# Fitting a nanobody to an acidic helical surface

How do you cover a small nonpolar patch when charged side chains crowd around it? That was the problem at this site on an SHS2 domain-containing protein from Haloferacales, whose helices offered alanines, a cysteine, a valine and a leucine among several glutamates. Every structure and binding effect described here was computed rather than measured.

Target sequence: MTGSDLDAAAARRRLLGTHRETVMEVLACGEAVAEGFETTVGGDPATRESRVLRTDLRTVLDRAGLLEALATLLPDLVAAAGGRLRATPVAAPPYVAVTATGPVLRATLTEARLVIRIETYDVVDGAFCWRDPTPEEAVFVRLR

Starting nanobody: EVQLVESGGGLVQAGGSLRLSCVASGITVETSFLAWYRQPPGNERDWVATIYRELILYADSVKGRFTVSRDNAKNTLYLQMNSLEPEDTATYYCWDSFRKIWGQGTLVTVSS

Numbering is sequential along each chain, without an antibody scheme. Initially, the binder's Phe33 in CDR1 and Tyr52, Leu55 and Leu57 in CDR2 covered the patch. Its framework residues Tyr37 and Trp47 met target Glu35, while CDR3 reached target Met24, Glu31 and Asp132. Each round mutated the working design, meaning the best one so far.

## 1. R53K and E54K

With R53K and E54K, the binder was predicted to grip the target far worse. In CDR2, Arg53 had only grazed target Glu25 and Ala64, and Glu54 target Arg63. The variant could not be placed reliably, which those light contacts did not explain.

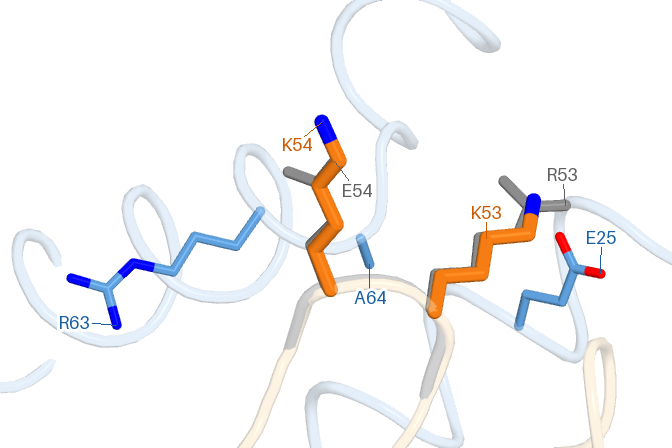
R53K and E54K overlaid on the earlier pose near target Glu25, Arg63 and Ala64, with old side chains gray, new ones orange and target residues blue. Here and below, any dashes link polar atoms that lie close in one sampled model; the text follows the consensus of the predictions, so the two can differ.

## 2. F33E

The calculations indicated that F33E strongly disfavored complex formation. Binder Phe33 had covered target Ala28, Cys29 and Ala32, and no dependable pose emerged with glutamate. Burying a negative charge on a nonpolar patch flanked by acids was probably too costly.

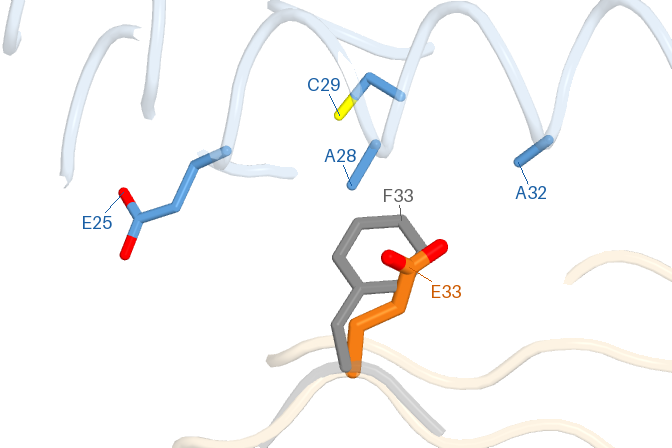
F33E overlaid on the earlier pose near target Glu25, Ala28, Cys29 and Ala32.

## 3. E54D

Carrying E54D, the binder was expected to attach about as firmly as before. Either acid merely brushed target Arg63, and binder Leu57 lost its contact with target Val60 at no apparent cost. The starting sequence remained the working design.

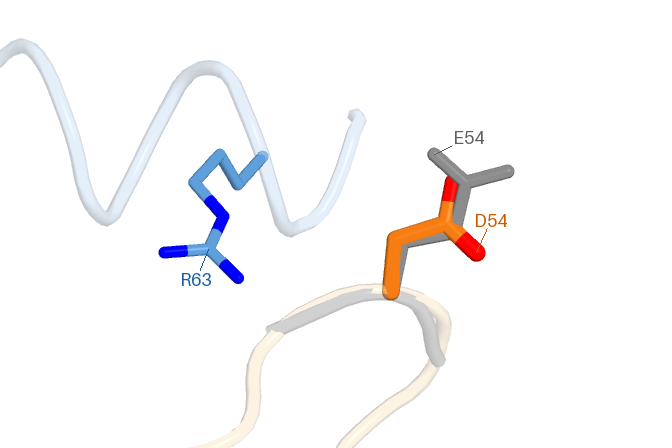
E54D beside target Arg63.

## 4. F33V and Y52F

The F33V and Y52F variant was a far better predicted binder than the working design. Binder Val33 kept only target Ala28 of the old ring's partners. Binder Phe52 gave up tyrosine's hydrogen bond to target Glu25, still lay against Glu25 and Ala64, and added Cys29 and Leu66. Binder Thr50 also picked up target Ala32.

Shrinking one side chain may have let the other, now without its hydroxyl, settle onto the patch, although neither mutation was tested alone. Both were carried forward.

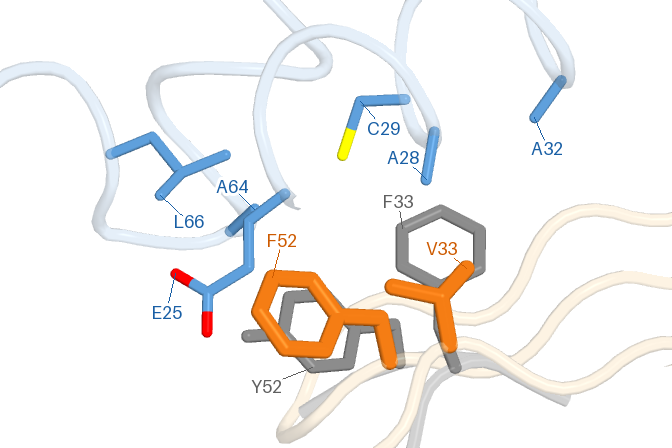
F33V and Y52F among target Glu25, Ala28, Cys29, Ala32, Ala64 and Leu66.

## 5. L57H

I'd call L57H a heavy loser for predicted binding. Binder Leu57 had rested on target Val60, whereas histidine met Ala32, and binder Ser97 lost its hydrogen bond to target Glu31. A polar, flat ring was probably a poor substitute for leucine in this greasy spot.

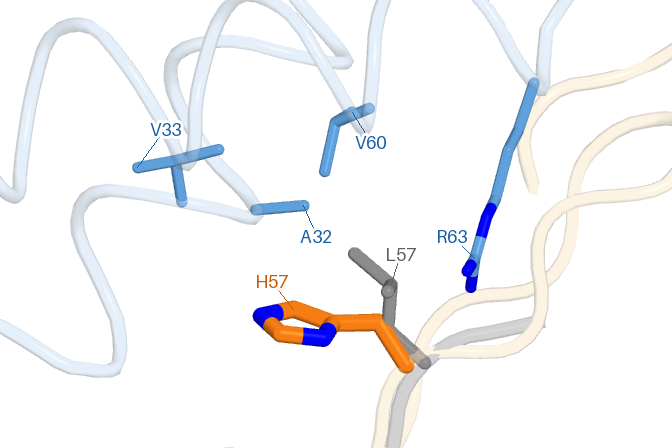
L57H near target Ala32, Val33, Val60 and Arg63.

## 6. L55D and W95K

With L55D and W95K, the modelled grip was far worse, and no convincing pose was found. Binder Leu55 had packed against target Val60, Arg63 and Ala64, while Trp95 in CDR3 hardly reached target Glu31. Charging the well-packed position was a plausible cause, but losing the tryptophan could also have disturbed the binder.

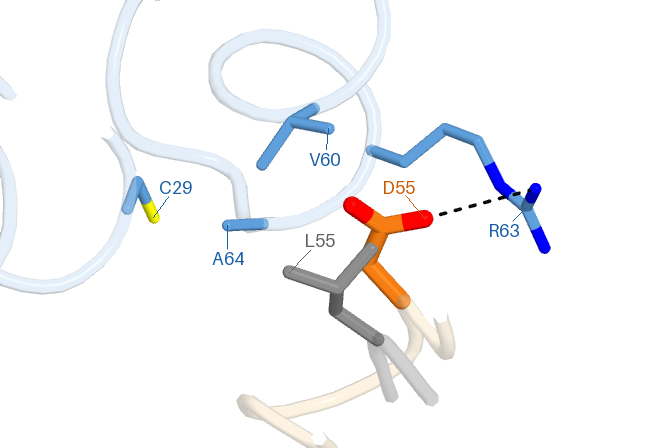
L55D near target Cys29, Val60, Arg63 and Ala64.

## 7. R53K and L55I

The calculations indicated that R53K with L55I disfavored complex formation. In the working design, binder Arg53 formed a salt bridge with target Glu25. Lysine instead lay against target Ala64 and hydrogen-bonded to its backbone. Binder Ile55 kept leucine's partners, and Leu57 gained target Ala32. The missing salt bridge may have mattered, though isoleucine's different branching could not be excluded.

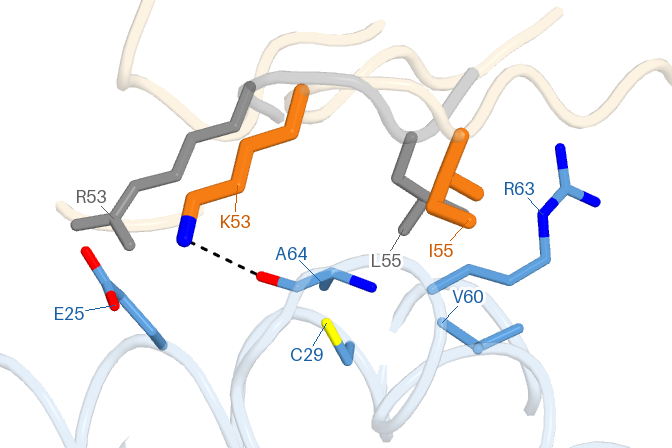
R53K and L55I near target Glu25, Val60, Arg63 and Ala64.

## 8. L55Q and F98W

Carrying L55Q and F98W, the binder was expected to attach much less firmly, and its position became uncertain. Glutamine put a polar amide where binder Leu55 had covered target Val60 and Ala64. Tryptophan added bulk where Phe98, in CDR3, had met target Met24 and Glu25. Either could have been responsible.

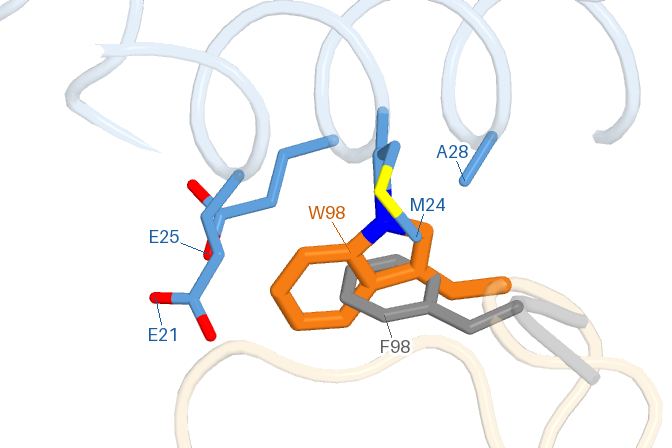
F98W near target Glu21, Met24, Glu25 and Ala28.

## 9. S97R

The S97R variant was a far worse predicted binder than the working design. In CDR3, Ser97 had hydrogen-bonded to target Glu31. Arginine formed a salt bridge with that acid and touched target Ala28, but binder Lys100 lost its own bridge to Glu31. Binder Tyr37 and Leu55 also lost packing against target Glu35 and Ala64, respectively. The long side chain apparently displaced an existing partner and unsettled the wider interface.

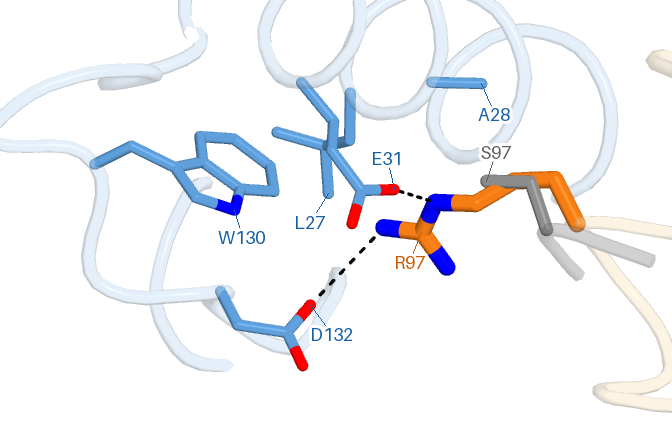
S97R near target Leu27, Ala28, Glu31, Trp130 and Asp132.

## 10. L57F

I'd call L57F a big loser for computed binding. Binder Leu57 had contacted target Val60, and the variant yielded no trustworthy complex. Since histidine had also fared badly, this position seemed to need leucine's shape as well as its nonpolar character.

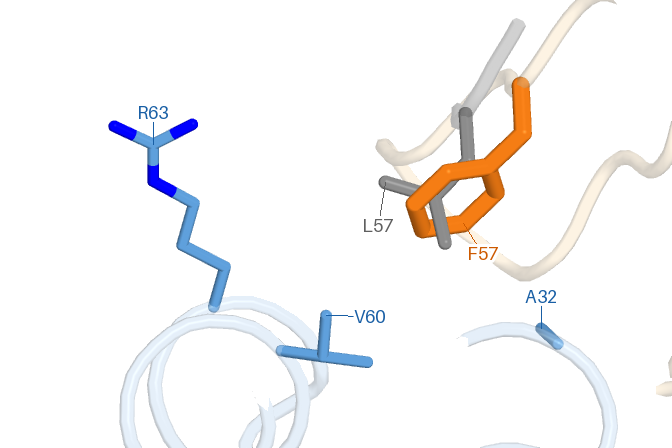
L57F near target Ala32, Val60 and Arg63.

## 11. V33H and L55P

With V33H and L55P, the binder was predicted to grip far worse and had no reliable placement. Histidine brought a larger, polar group to where binder Val33 had met target Ala28. Proline removed the leucine that covered target Val60, Arg63 and Ala64, and may have distorted CDR2. Their effects could not be separated.

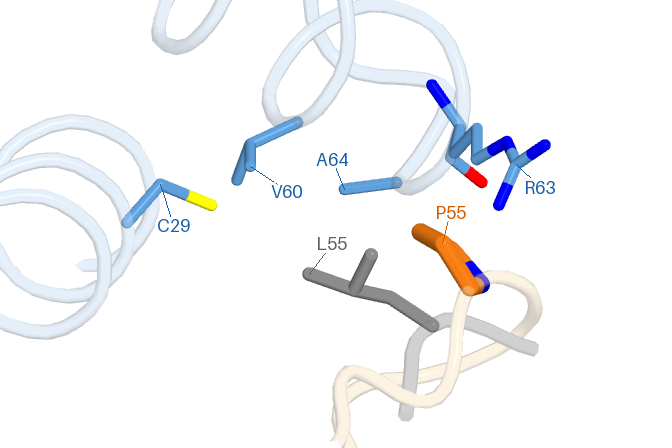
L55P near target Cys29, Val60, Arg63 and Ala64.

## 12. S97V

The calculations indicated that S97V disfavored complex formation. Binder residue 97 exchanged its hydrogen bond to target Glu31 for packing against Ala28, and binder Leu57 gained target Ala32. Together with the arginine result, this suggested that a small, polar side chain sat best beside the acid.

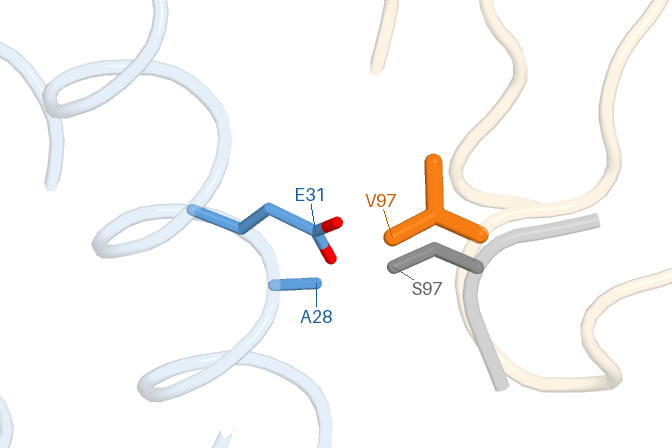
S97V beside target Ala28 and Glu31.

## 13. F98L

Carrying F98L, the binder was expected to attach much more firmly. Binder Leu98 touched target Met24 and Glu25, just as phenylalanine had, while binder Ser97 lost its hydrogen bond to target Glu31, so that bond was evidently dispensable. The contacts did not explain the gain, though a smaller, more flexible side chain may have fitted the helix more easily. F98L joined the working design.

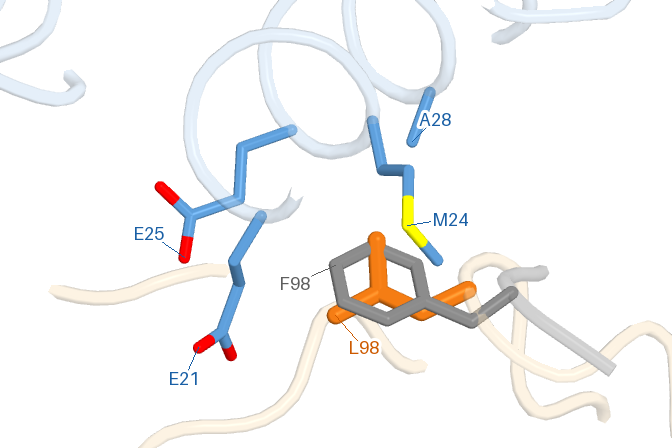
F98L near target Glu21, Met24, Glu25 and Ala28.

## 14. R53L and E54D

The R53L and E54D variant was a far worse predicted binder, with no credible pose. Binder Arg53 had made a salt bridge to target Glu25 and a hydrogen bond to the Ala64 backbone, and leucine's side chain could supply neither. Binder Glu54 had only skimmed target Arg63. E54D alone had been neutral, which pointed toward R53L, although that test used an earlier design.

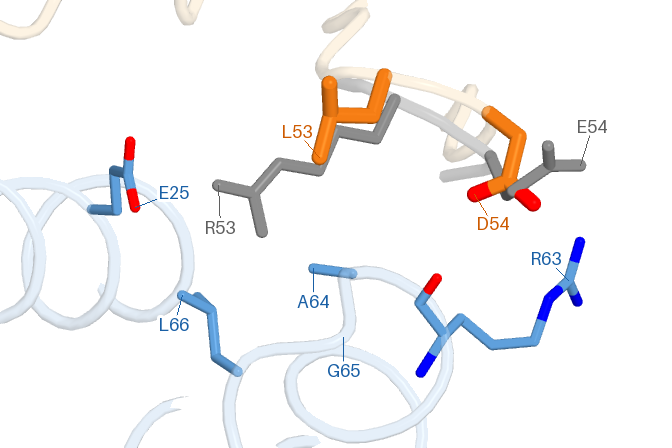
R53L and E54D near target Glu25, Arg63, Ala64, Gly65 and Leu66.

## 15. F52N

I'd call F52N a major loser for predicted binding. Binder Phe52 had spanned target Glu25, Cys29, Ala64 and Leu66. The variant adopted a different pose, with Asn52 touching target Ala87 and hydrogen-bonding to target Tyr95 and the Thr88 backbone. Those new bonds probably reflected a binder that had lost its nonpolar anchor.

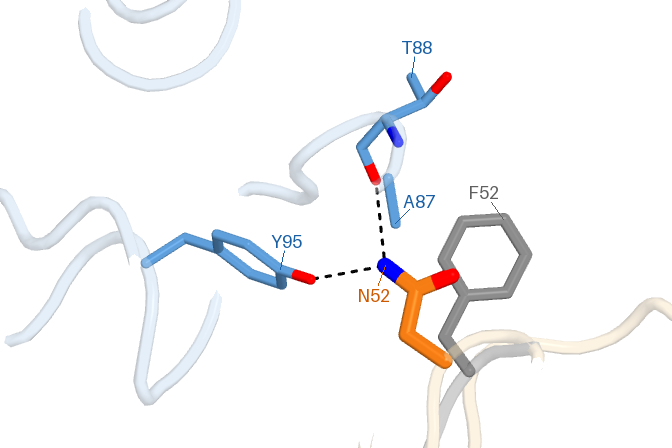
F52N near target Ala87, Thr88 and Tyr95, with the old binder overlaid on the new pose.

## 16. F52I

With F52I, the modelled grip was worse. Isoleucine retained only target Cys29 of the ring's partners. Binder Thr50 also lost target Ala32, and binder Arg53 its bond to the target's Ala64 backbone. Staying nonpolar seemed to preserve the site, but isoleucine lacked the ring's reach.

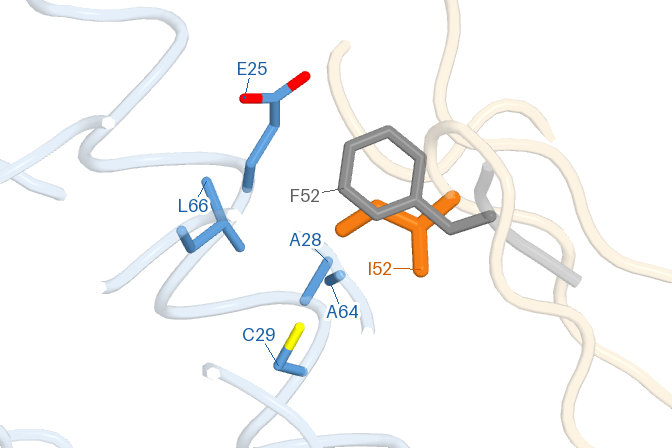
F52I near target Glu25, Ala28, Cys29, Ala64 and Leu66.

## 17. L55Y

The calculations indicated that L55Y strongly disfavored complex formation. Binder Tyr55 kept target Val60 and Arg63 but lost Ala64, and binder Leu57 came away from Val60. The larger ring probably could not sit as closely against this helix.

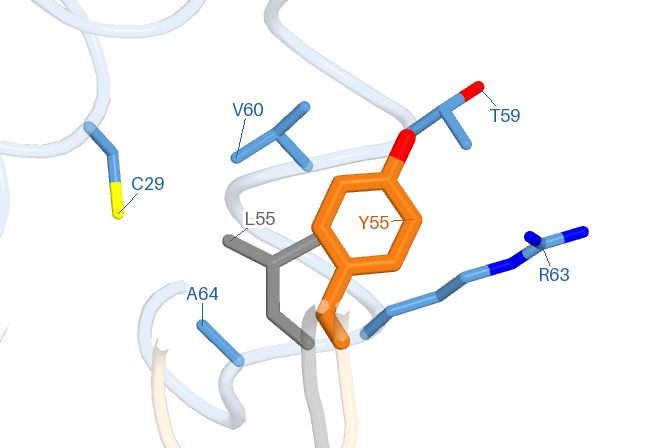
L55Y near target Cys29, Thr59, Val60, Arg63 and Ala64.

## What this target wants

The best design came from round 13 and carried F33V, Y52F and F98L. It was predicted to bind far better than the start, with a confidently modelled interface.

Final sequence: EVQLVESGGGLVQAGGSLRLSCVASGITVETSVLAWYRQPPGNERDWVATIFRELILYADSVKGRFTVSRDNAKNTLYLQMNSLEPEDTATYYCWDSLRKIWGQGTLVTVSS

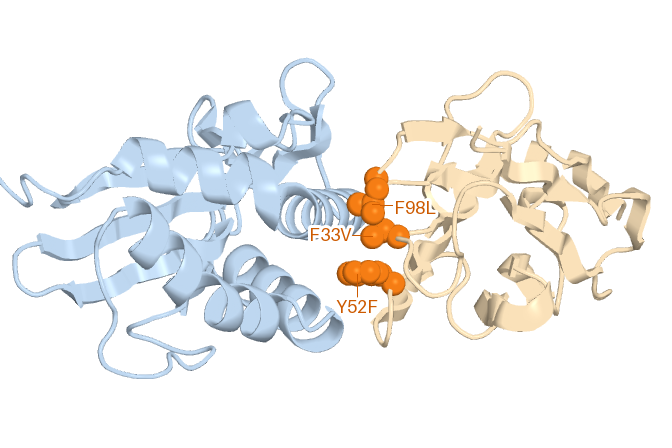
The final complex, with the target pale blue, the binder pale orange and the F33V, Y52F and F98L side chains as orange spheres.

The predictions favored a closely fitted nonpolar center: binder Phe52 over target Cys29, Ala64 and Leu66, paired with a small Val33 on target Ala28. They preferred leucines at binder positions 55 and 57, around target Val60, and at 98, against target Met24 and Glu25.

Around that center, the favored design answered the target's acids. Binder Arg53 paired with Glu25, binder Lys100 with Glu31 and Asp132, and binder Tyr37 and Trp47 met Glu35, although of these only Arg53 was ever varied. Serine was preferred at binder position 97, while 54 accepted either acid in the starting design.

On the binder, the predictions argued against a negative charge at 33, losing the ring at 52, rings at 55 or 57, and larger side chains at 97, even one that offered a new salt bridge.